# Designing a minibinder against a BlaI/MecI/CopY family regulator

A tryptophan, the only one in the target, sits at one end of a mostly helical site lined with leucines, phenylalanines and charged side chains. The target is a BlaI/MecI/CopY family transcriptional regulator from Bacteroidales, and the binder is a 92-residue design with four helices.

Target sequence: MNKKNQSLTRTELHMMNLLWEKGTASVQQLHDELPEPKPPYTTTLSVMQVLTKKGIVTFDKEGRTNIYRPLLNREDYLDSFVDDAKENLFGGSIVNLFSFFAKREKLSKEEMQAILKEMEDDPLPTSPRGGDR

Starting binder: SDLEEAIKELAEIIKDEDEMLQIIALAYDYRSKLKAKGADPELIKELKDSLDKLFDAFLENNGSKESFKAFVKAFQKVFSVLIKTIKEKLSQ

All structures and outcomes here are predictions from a structural model, plausible but never measured. Each candidate makes replacements in the binder and is compared with the baseline, meaning the best design so far.

## 1. Leu21Glu and Leu59Arg

For the Leu21Glu and Leu59Arg candidate, we'd expect binding to be much weaker than the baseline's. The model cannot place it reliably. In the baseline, binder Leu21 rests against target Leu78 and Phe81, while binder Leu59 lies along target Leu13, His14 and Asn17. Burying a charge at either spot is probably costly, so both leucines stay.

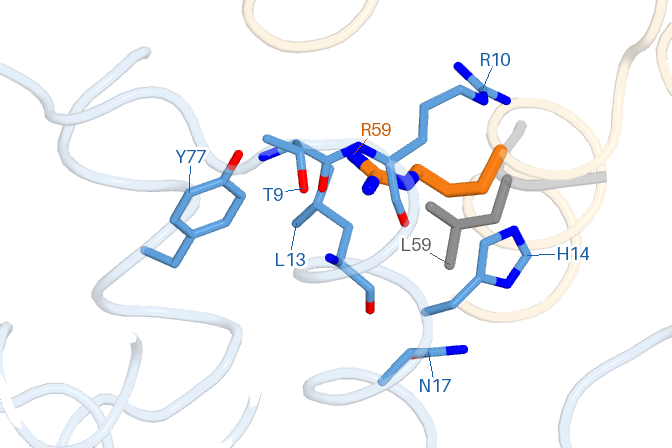
Leu59Arg overlaid on the baseline's pose near target Arg10, Leu13, His14 and Asn17, with the old side chain gray, the new one orange and target residues blue. Dashes in these pictures mark polar contacts in a single prediction; some don't hold up in repeat predictions, and the text doesn't count them.

## 2. Asp52Asn and Lys87Arg

The modeled complex suggests that Asp52Asn with Lys87Arg leaves binding about the same. On helix 3, binder position 52 trades its salt bridge to target Arg74 for a hydrogen bond. On helix 4, binder Arg87 keeps the salt bridge to target Glu111 and reaches the backbone of target Glu105, but leaves target Ile115. These look like even exchanges, and neither is kept.

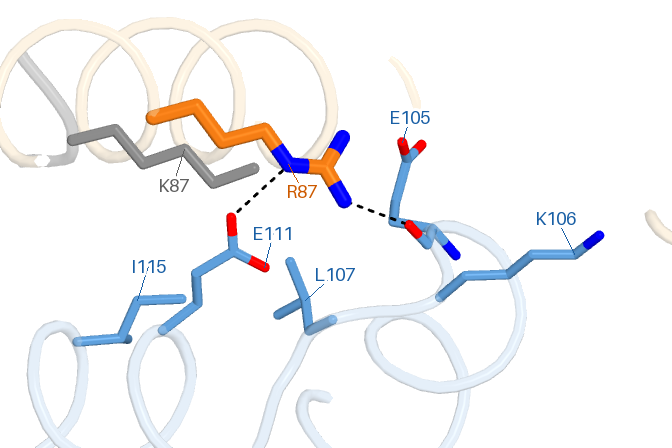
Lys87Arg with target Glu105, Glu111 and Ile115.

## 3. Tyr28Arg and Lys87Leu

The thing to know about Tyr28Arg with Lys87Leu is that it greatly weakens the predicted interaction. No dependable binding arrangement emerges. Binder Tyr28 normally lies against target Arg74 and Leu78, where another arginine could be repelled, and leucine cannot replace the salt bridge from binder Lys87 to target Glu111. Either could be responsible, and the baseline stands.

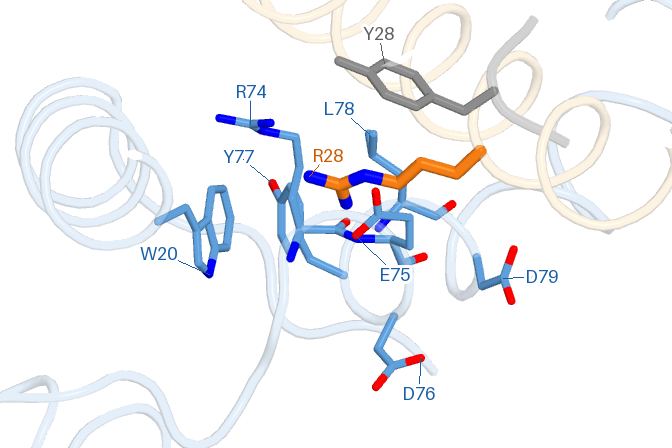
Tyr28Arg overlaid on the baseline's pose beside target Arg74, Glu75 and Leu78.

## 4. Glu9Ile and Ser32Arg

With Glu9Ile and Ser32Arg, we'd expect stronger binding than the baseline's. On helix 1, binder Glu9 touches only target Phe100, whereas isoleucine also reaches target Leu97 and is a natural partner for that nonpolar surface. On helix 2, binder Ser32 has no consistent partner, but arginine is long enough to form a salt bridge with target Asp79. The credit can't be divided, and both enter the new baseline.

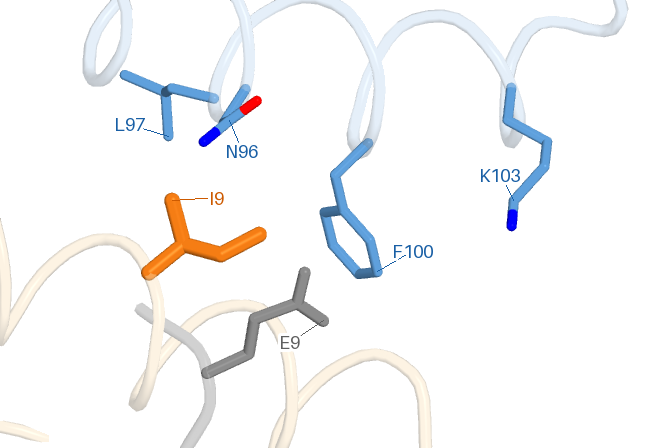
Glu9Ile next to target Leu97 and Phe100.

## 5. Leu3Glu and Glu17Ile

Modeling suggests that Leu3Glu with Glu17Ile loosens binding. Binder Glu3 picks up a contact with target Phe100 that the leucine lacks. At the start of helix 2, however, binder Ile17 merely leans on target Arg10, where the glutamate makes a salt bridge. The backbone hydrogen bond from binder Leu59 to that arginine also goes. Losing these polar links plausibly outweighs the gain, and the pair is dropped.

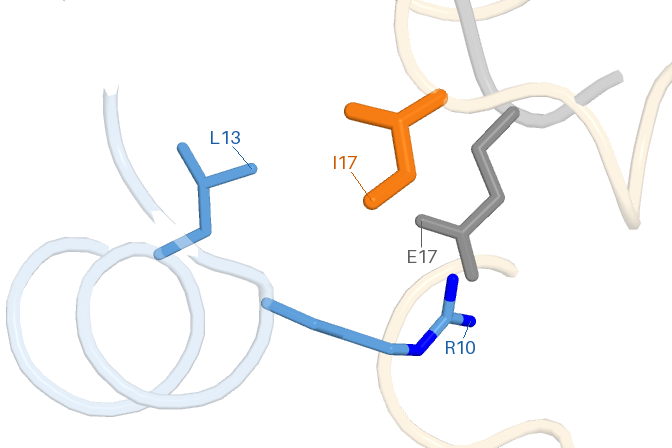
Glu17Ile with target Arg10 and Leu13.

## 6. Tyr30Phe and Phe55Arg

The main point about Tyr30Phe with Phe55Arg is that predicted binding falls sharply. The model finds no convincing way to seat this candidate. In the baseline, binder Phe55 nestles among target Leu13, Asn17, Trp20, Arg74 and Leu78, a largely nonpolar pocket whose own arginine would likely repel another. Tyr30Phe also removes the hydroxyl available to bond with the backbone of target Met119. Neither carries forward.

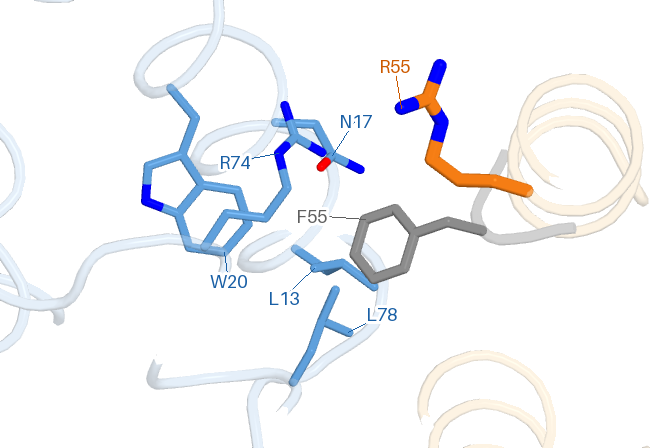
Phe55Arg among target Leu13, Asn17, Trp20, Arg74 and Leu78.

## 7. Ile13Asn and Lys33Arg

For Ile13Asn with Lys33Arg, binding should be stronger than the baseline's, according to the model. At the end of helix 1, binder Asn13 keeps the isoleucine's contacts with target Ser93 and Leu97, and adds a hydrogen bond to target Asn96 and a backbone one to Ser93. A small amide seems to suit this polar rim.

Binder Arg33 gives up the lysine's salt bridge to target Asp122, instead bonding to that residue's backbone and touching target Leu124, despite the like charge of target Lys86 nearby. Binder Ile9 and Leu10 also gain contact with target Phe101. Both replacements join the baseline.

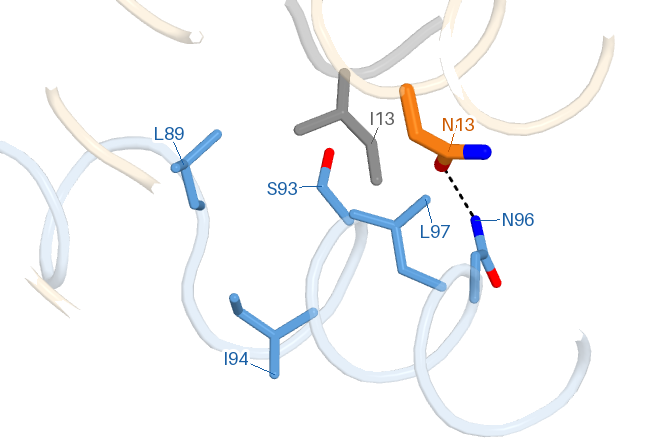
Ile13Asn beside target Ser93, Asn96 and Leu97.

## 8. Leu34Phe and Lys87Arg

The modeled complex indicates that Leu34Phe with Lys87Arg weakens binding. Binder Phe34 reaches target Glu118, which the leucine does not. Binder Arg87 retains the salt bridge to target Glu111 and bonds to nearby backbone, but loses target Leu107 and Ile115. Since Lys87Arg is part of a neutral pair in candidate 2, the bulky phenylalanine is a suspect, though the background differs. The baseline is unchanged.

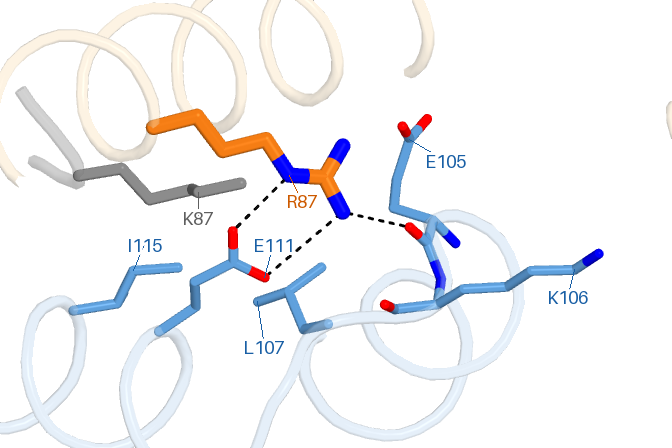
Lys87Arg with target Glu105, Lys106, Leu107, Glu111 and Ile115.

## 9. Tyr30Leu and Val72Phe

What matters about Tyr30Leu with Val72Phe is that it weakens the predicted interaction. Binder Leu30 touches target Glu118 and Met119 but cannot make the tyrosine's hydrogen bond. Binder Phe72 newly reaches target Phe100 and Phe101, while binder Ala6, Ile9 and Leu10 all lose Phe101. The new ring may be crowding out helix 1, and the pair is set aside.

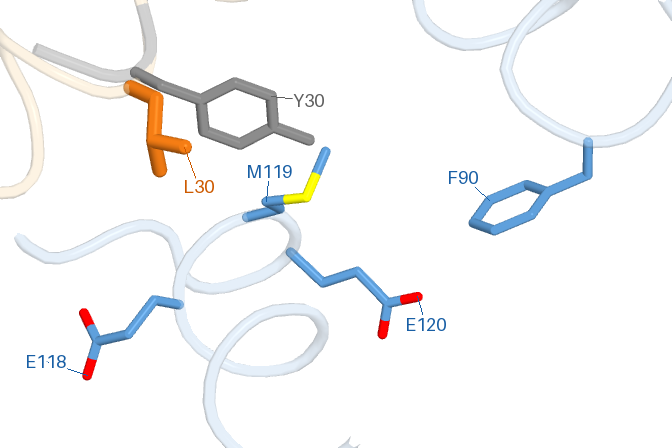
Tyr30Leu near target Glu118 and Met119.

## 10. Glu17Ile and Ile86Val

With Glu17Ile and Ile86Val, we'd expect far weaker binding than the baseline's. Binder Ile17 only grazes target Arg10, and the salt bridge is gone. On helix 4, the shorter binder Val86 still meets target Ile115 and Glu118 but no longer reaches target Met119. Losses at two separate parts of the interface may add up, and neither replacement is kept.

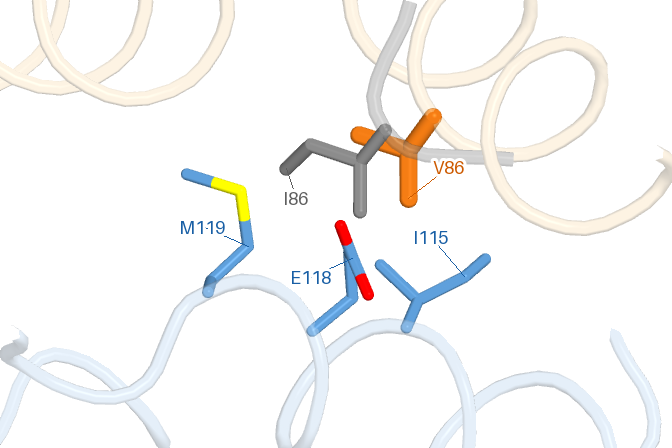
Ile86Val with target Ile115, Glu118 and Met119.

## 11. Asn13Ile and Asp56Lys

The model suggests that Asn13Ile with Asp56Lys loosens binding. Returning to isoleucine at binder position 13 forfeits the hydrogen bonds to target Ser93 and Asn96. Binder Lys56 removes a like-charge clash with target Glu21, but hardly reaches target Asn17, to which the aspartate bonds. The charge relief apparently does not pay for the lost bonds, so the baseline holds.

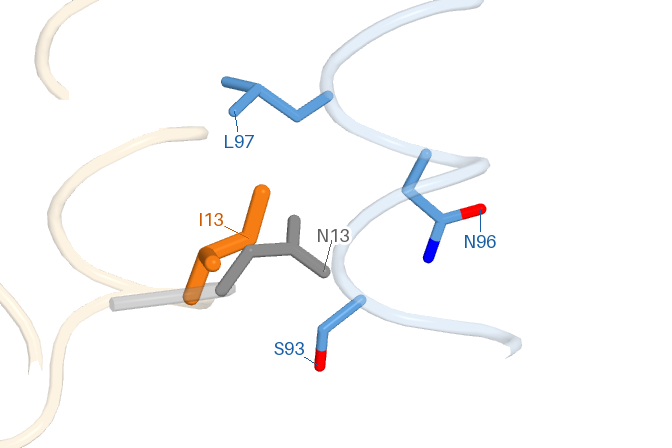
Asn13Ile beside target Ser93, Asn96 and Leu97.

## 12. Ala25Thr and Leu26Ile

The thing to know about Ala25Thr with Leu26Ile is that predicted binding is much weaker. Binder Thr25 adds target Val82 and Ala85 to the alanine's contacts, while binder Ile26 exchanges target Ile94 for Ala85 and Leu89. These contacts alone don't explain the drop. Both side chains are beta-branched, which may strain helix 2 where it runs close to the target. Both are discarded.

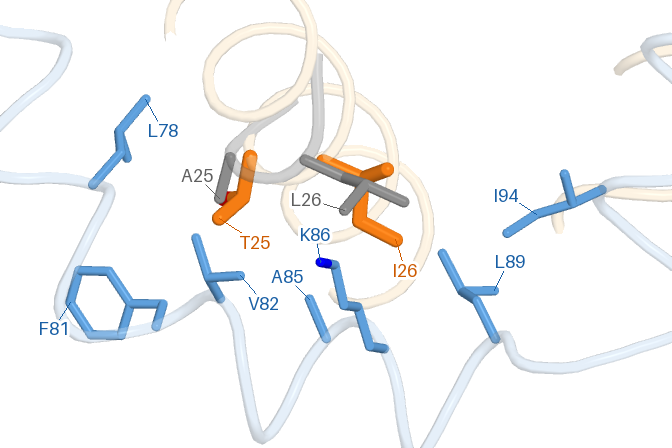
Ala25Thr and Leu26Ile facing target Leu78, Phe81, Val82, Ala85, Lys86, Leu89 and Ile94.

## 13. Asp2Trp and Glu17Trp

For the Asp2Trp and Glu17Trp candidate, we'd expect weaker binding than the baseline's. Binder Trp2 lies against target Phe100 and Arg104, and binder Trp17 against target Arg10 and Leu13. Each displaces an acid that forms a salt bridge with the respective arginine. Aromatic surface seems a poor substitute for that pairing here, and the acids stay.

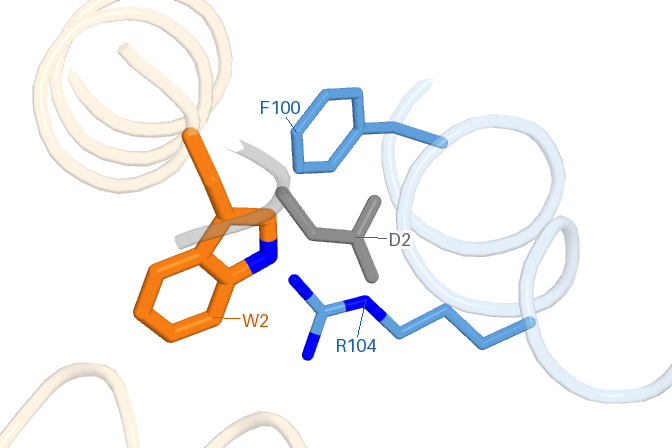
Asp2Trp with target Phe100 and Arg104.

## 14. Ile14Gln and Asp52Tyr

The modeled complex suggests that Ile14Gln with Asp52Tyr loosens binding greatly. From the loop after helix 1, binder Ile14 touches target Leu89 and Leu97, while the polar glutamine holds on to neither. Binder Tyr52 rests against target Arg74 without a salt bridge. Candidate 2 tolerates losing that bridge, which points toward the loop replacement or the tyrosine's bulk. Neither is adopted.

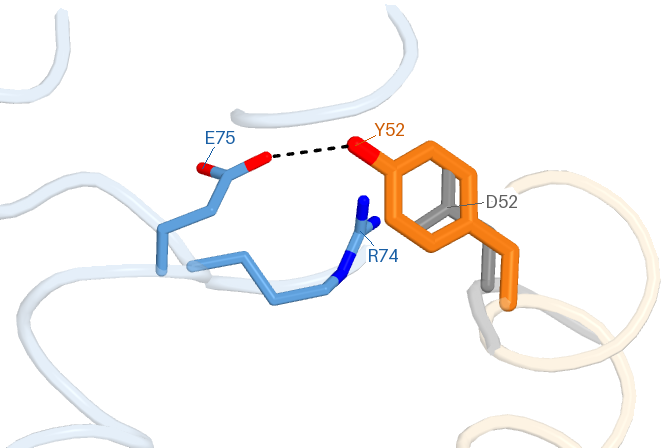
Asp52Tyr next to target Arg74 and Glu75.

## 15. Asn13Ala and Gln22Phe

The main point about Asn13Ala with Gln22Phe is that it weakens the predicted interaction. Binder Ala13 retains only target Leu97. On helix 2, binder Phe22 spreads onto target Phe81 and Leu89 but gives up the glutamine's hydrogen bond to target Asn88. Both amides probably earn their places through polar bonds, and both remain in the baseline.

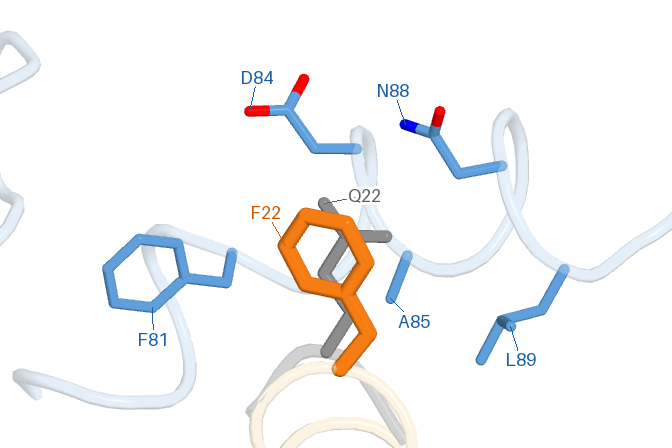
Gln22Phe among target Phe81, Asp84, Ala85, Asn88 and Leu89.

## 16. Glu17Lys and Arg31Tyr

With Glu17Lys and Arg31Tyr, we'd expect binding to be much weaker than the baseline's. Binder Lys17 puts a positive charge against target Arg10 in place of a salt bridge. Neither residue at binder position 31 has a lasting target contact. Charge reversal is the likelier cause, though the tyrosine could affect the binder's own fold. The pair is dropped.

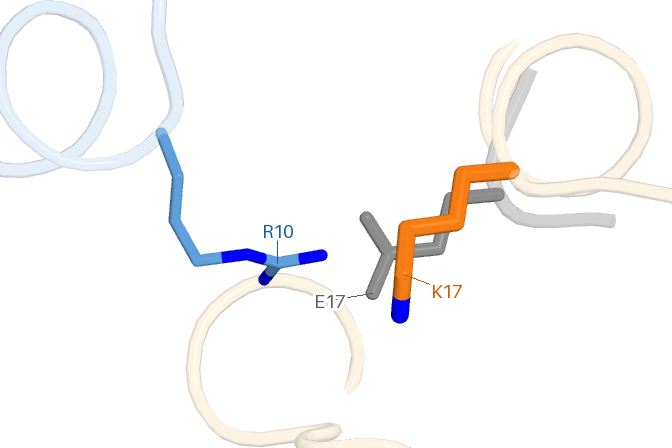
Glu17Lys beside target Arg10.

## 17. Arg33Ser and Phe75Gln

Modeling indicates that Arg33Ser with Phe75Gln loosens binding substantially. Binder Ser33 still hydrogen-bonds to target Asp122 and touches Pro123, but loses Leu124. On helix 4, binder Phe75 sits against target Phe101, whereas glutamine only brushes it and Leu97. A polar side chain likely leaves this aromatic patch poorly covered. The baseline keeps both residues.

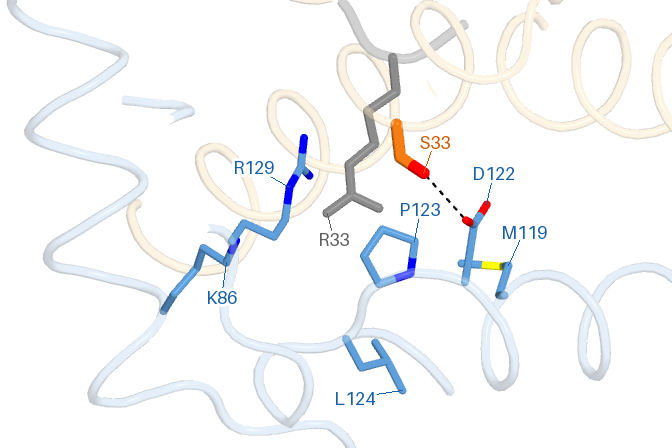
Arg33Ser near target Asp122, Pro123 and Leu124.

## 18. Asp29Leu and Arg33Ile

What matters about Asp29Leu with Arg33Ile is that predicted binding weakens. Binder Leu29 keeps contact with target Val82 and removes a like-charge clash with target Asp79. Binder Ile33 likewise ends the clash with target Lys86, but loses the backbone bond to target Asp122 and the contact with Leu124. Those losses may outweigh the relief, and neither replacement is kept.

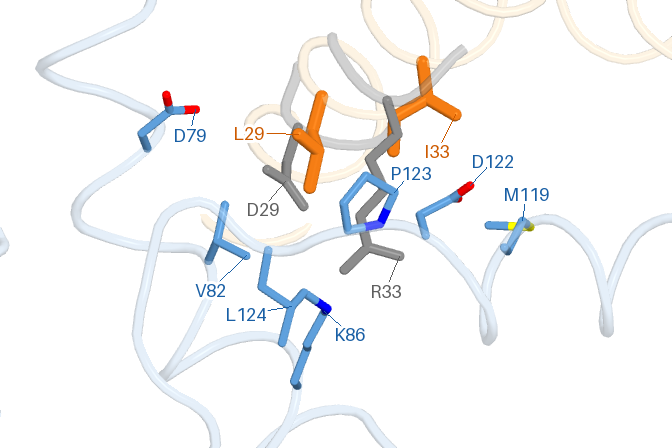
Asp29Leu and Arg33Ile with target Asp79, Val82, Lys86, Asp122 and Leu124.

## What this target wants from a binder

The best design overall is candidate 7, which carries Glu9Ile, Ile13Asn, Ser32Arg and Lys33Arg. It is predicted to bind far better than the starting design, with a confidently modeled interface.

Final binder: SDLEEAIKILAENIKDEDEMLQIIALAYDYRRRLKAKGADPELIKELKDSLDKLFDAFLENNGSKESFKAFVKAFQKVFSVLIKTIKEKLSQ

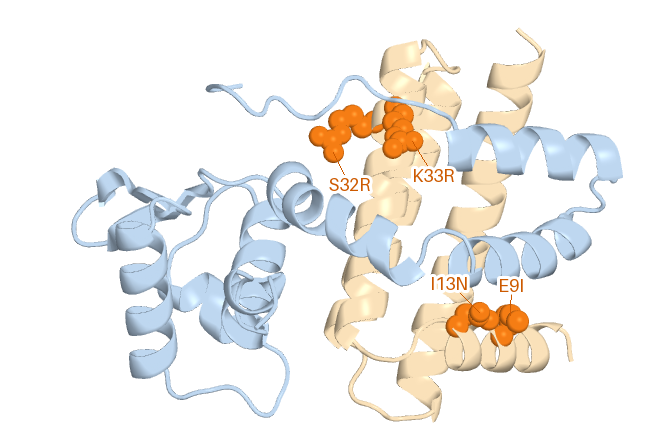
The final complex, with the target pale blue, the binder pale orange and side chains that differ from the start as orange spheres.

Every candidate pairs replacements, so advice on single positions is an inference. The predictions favor nonpolar side chains over the target's hydrophobic patches. Binder Phe55 and Leu59 cover the region around target Leu13 and Trp20, while binder Leu21 and Tyr28 flank target Leu78. Binder Ile9, Ile14 and Phe75 share the surface formed by target Leu97, Phe100 and Phe101, and binder Ile86 reaches target Ile115 and Met119.

Around these patches, the predictions favor matched polar partners. That means an acid at binder position 17 for target Arg10, arginine at binder position 32 for target Asp79, and a basic side chain at binder position 87 for target Glu111. Binder Asn13 supplies hydrogen bonds to target Ser93 and Asn96, and binder Tyr30 and Arg33 bond to the target backbone at Met119 and Asp122.

The predictions disfavor charged or polar side chains in the hydrophobic patches, beta-branching at binder positions 25 and 26 together, and large rings that displace salt bridges or hydrogen bonds. Touching more of the target, or removing a like-charge clash, does not by itself improve predicted binding.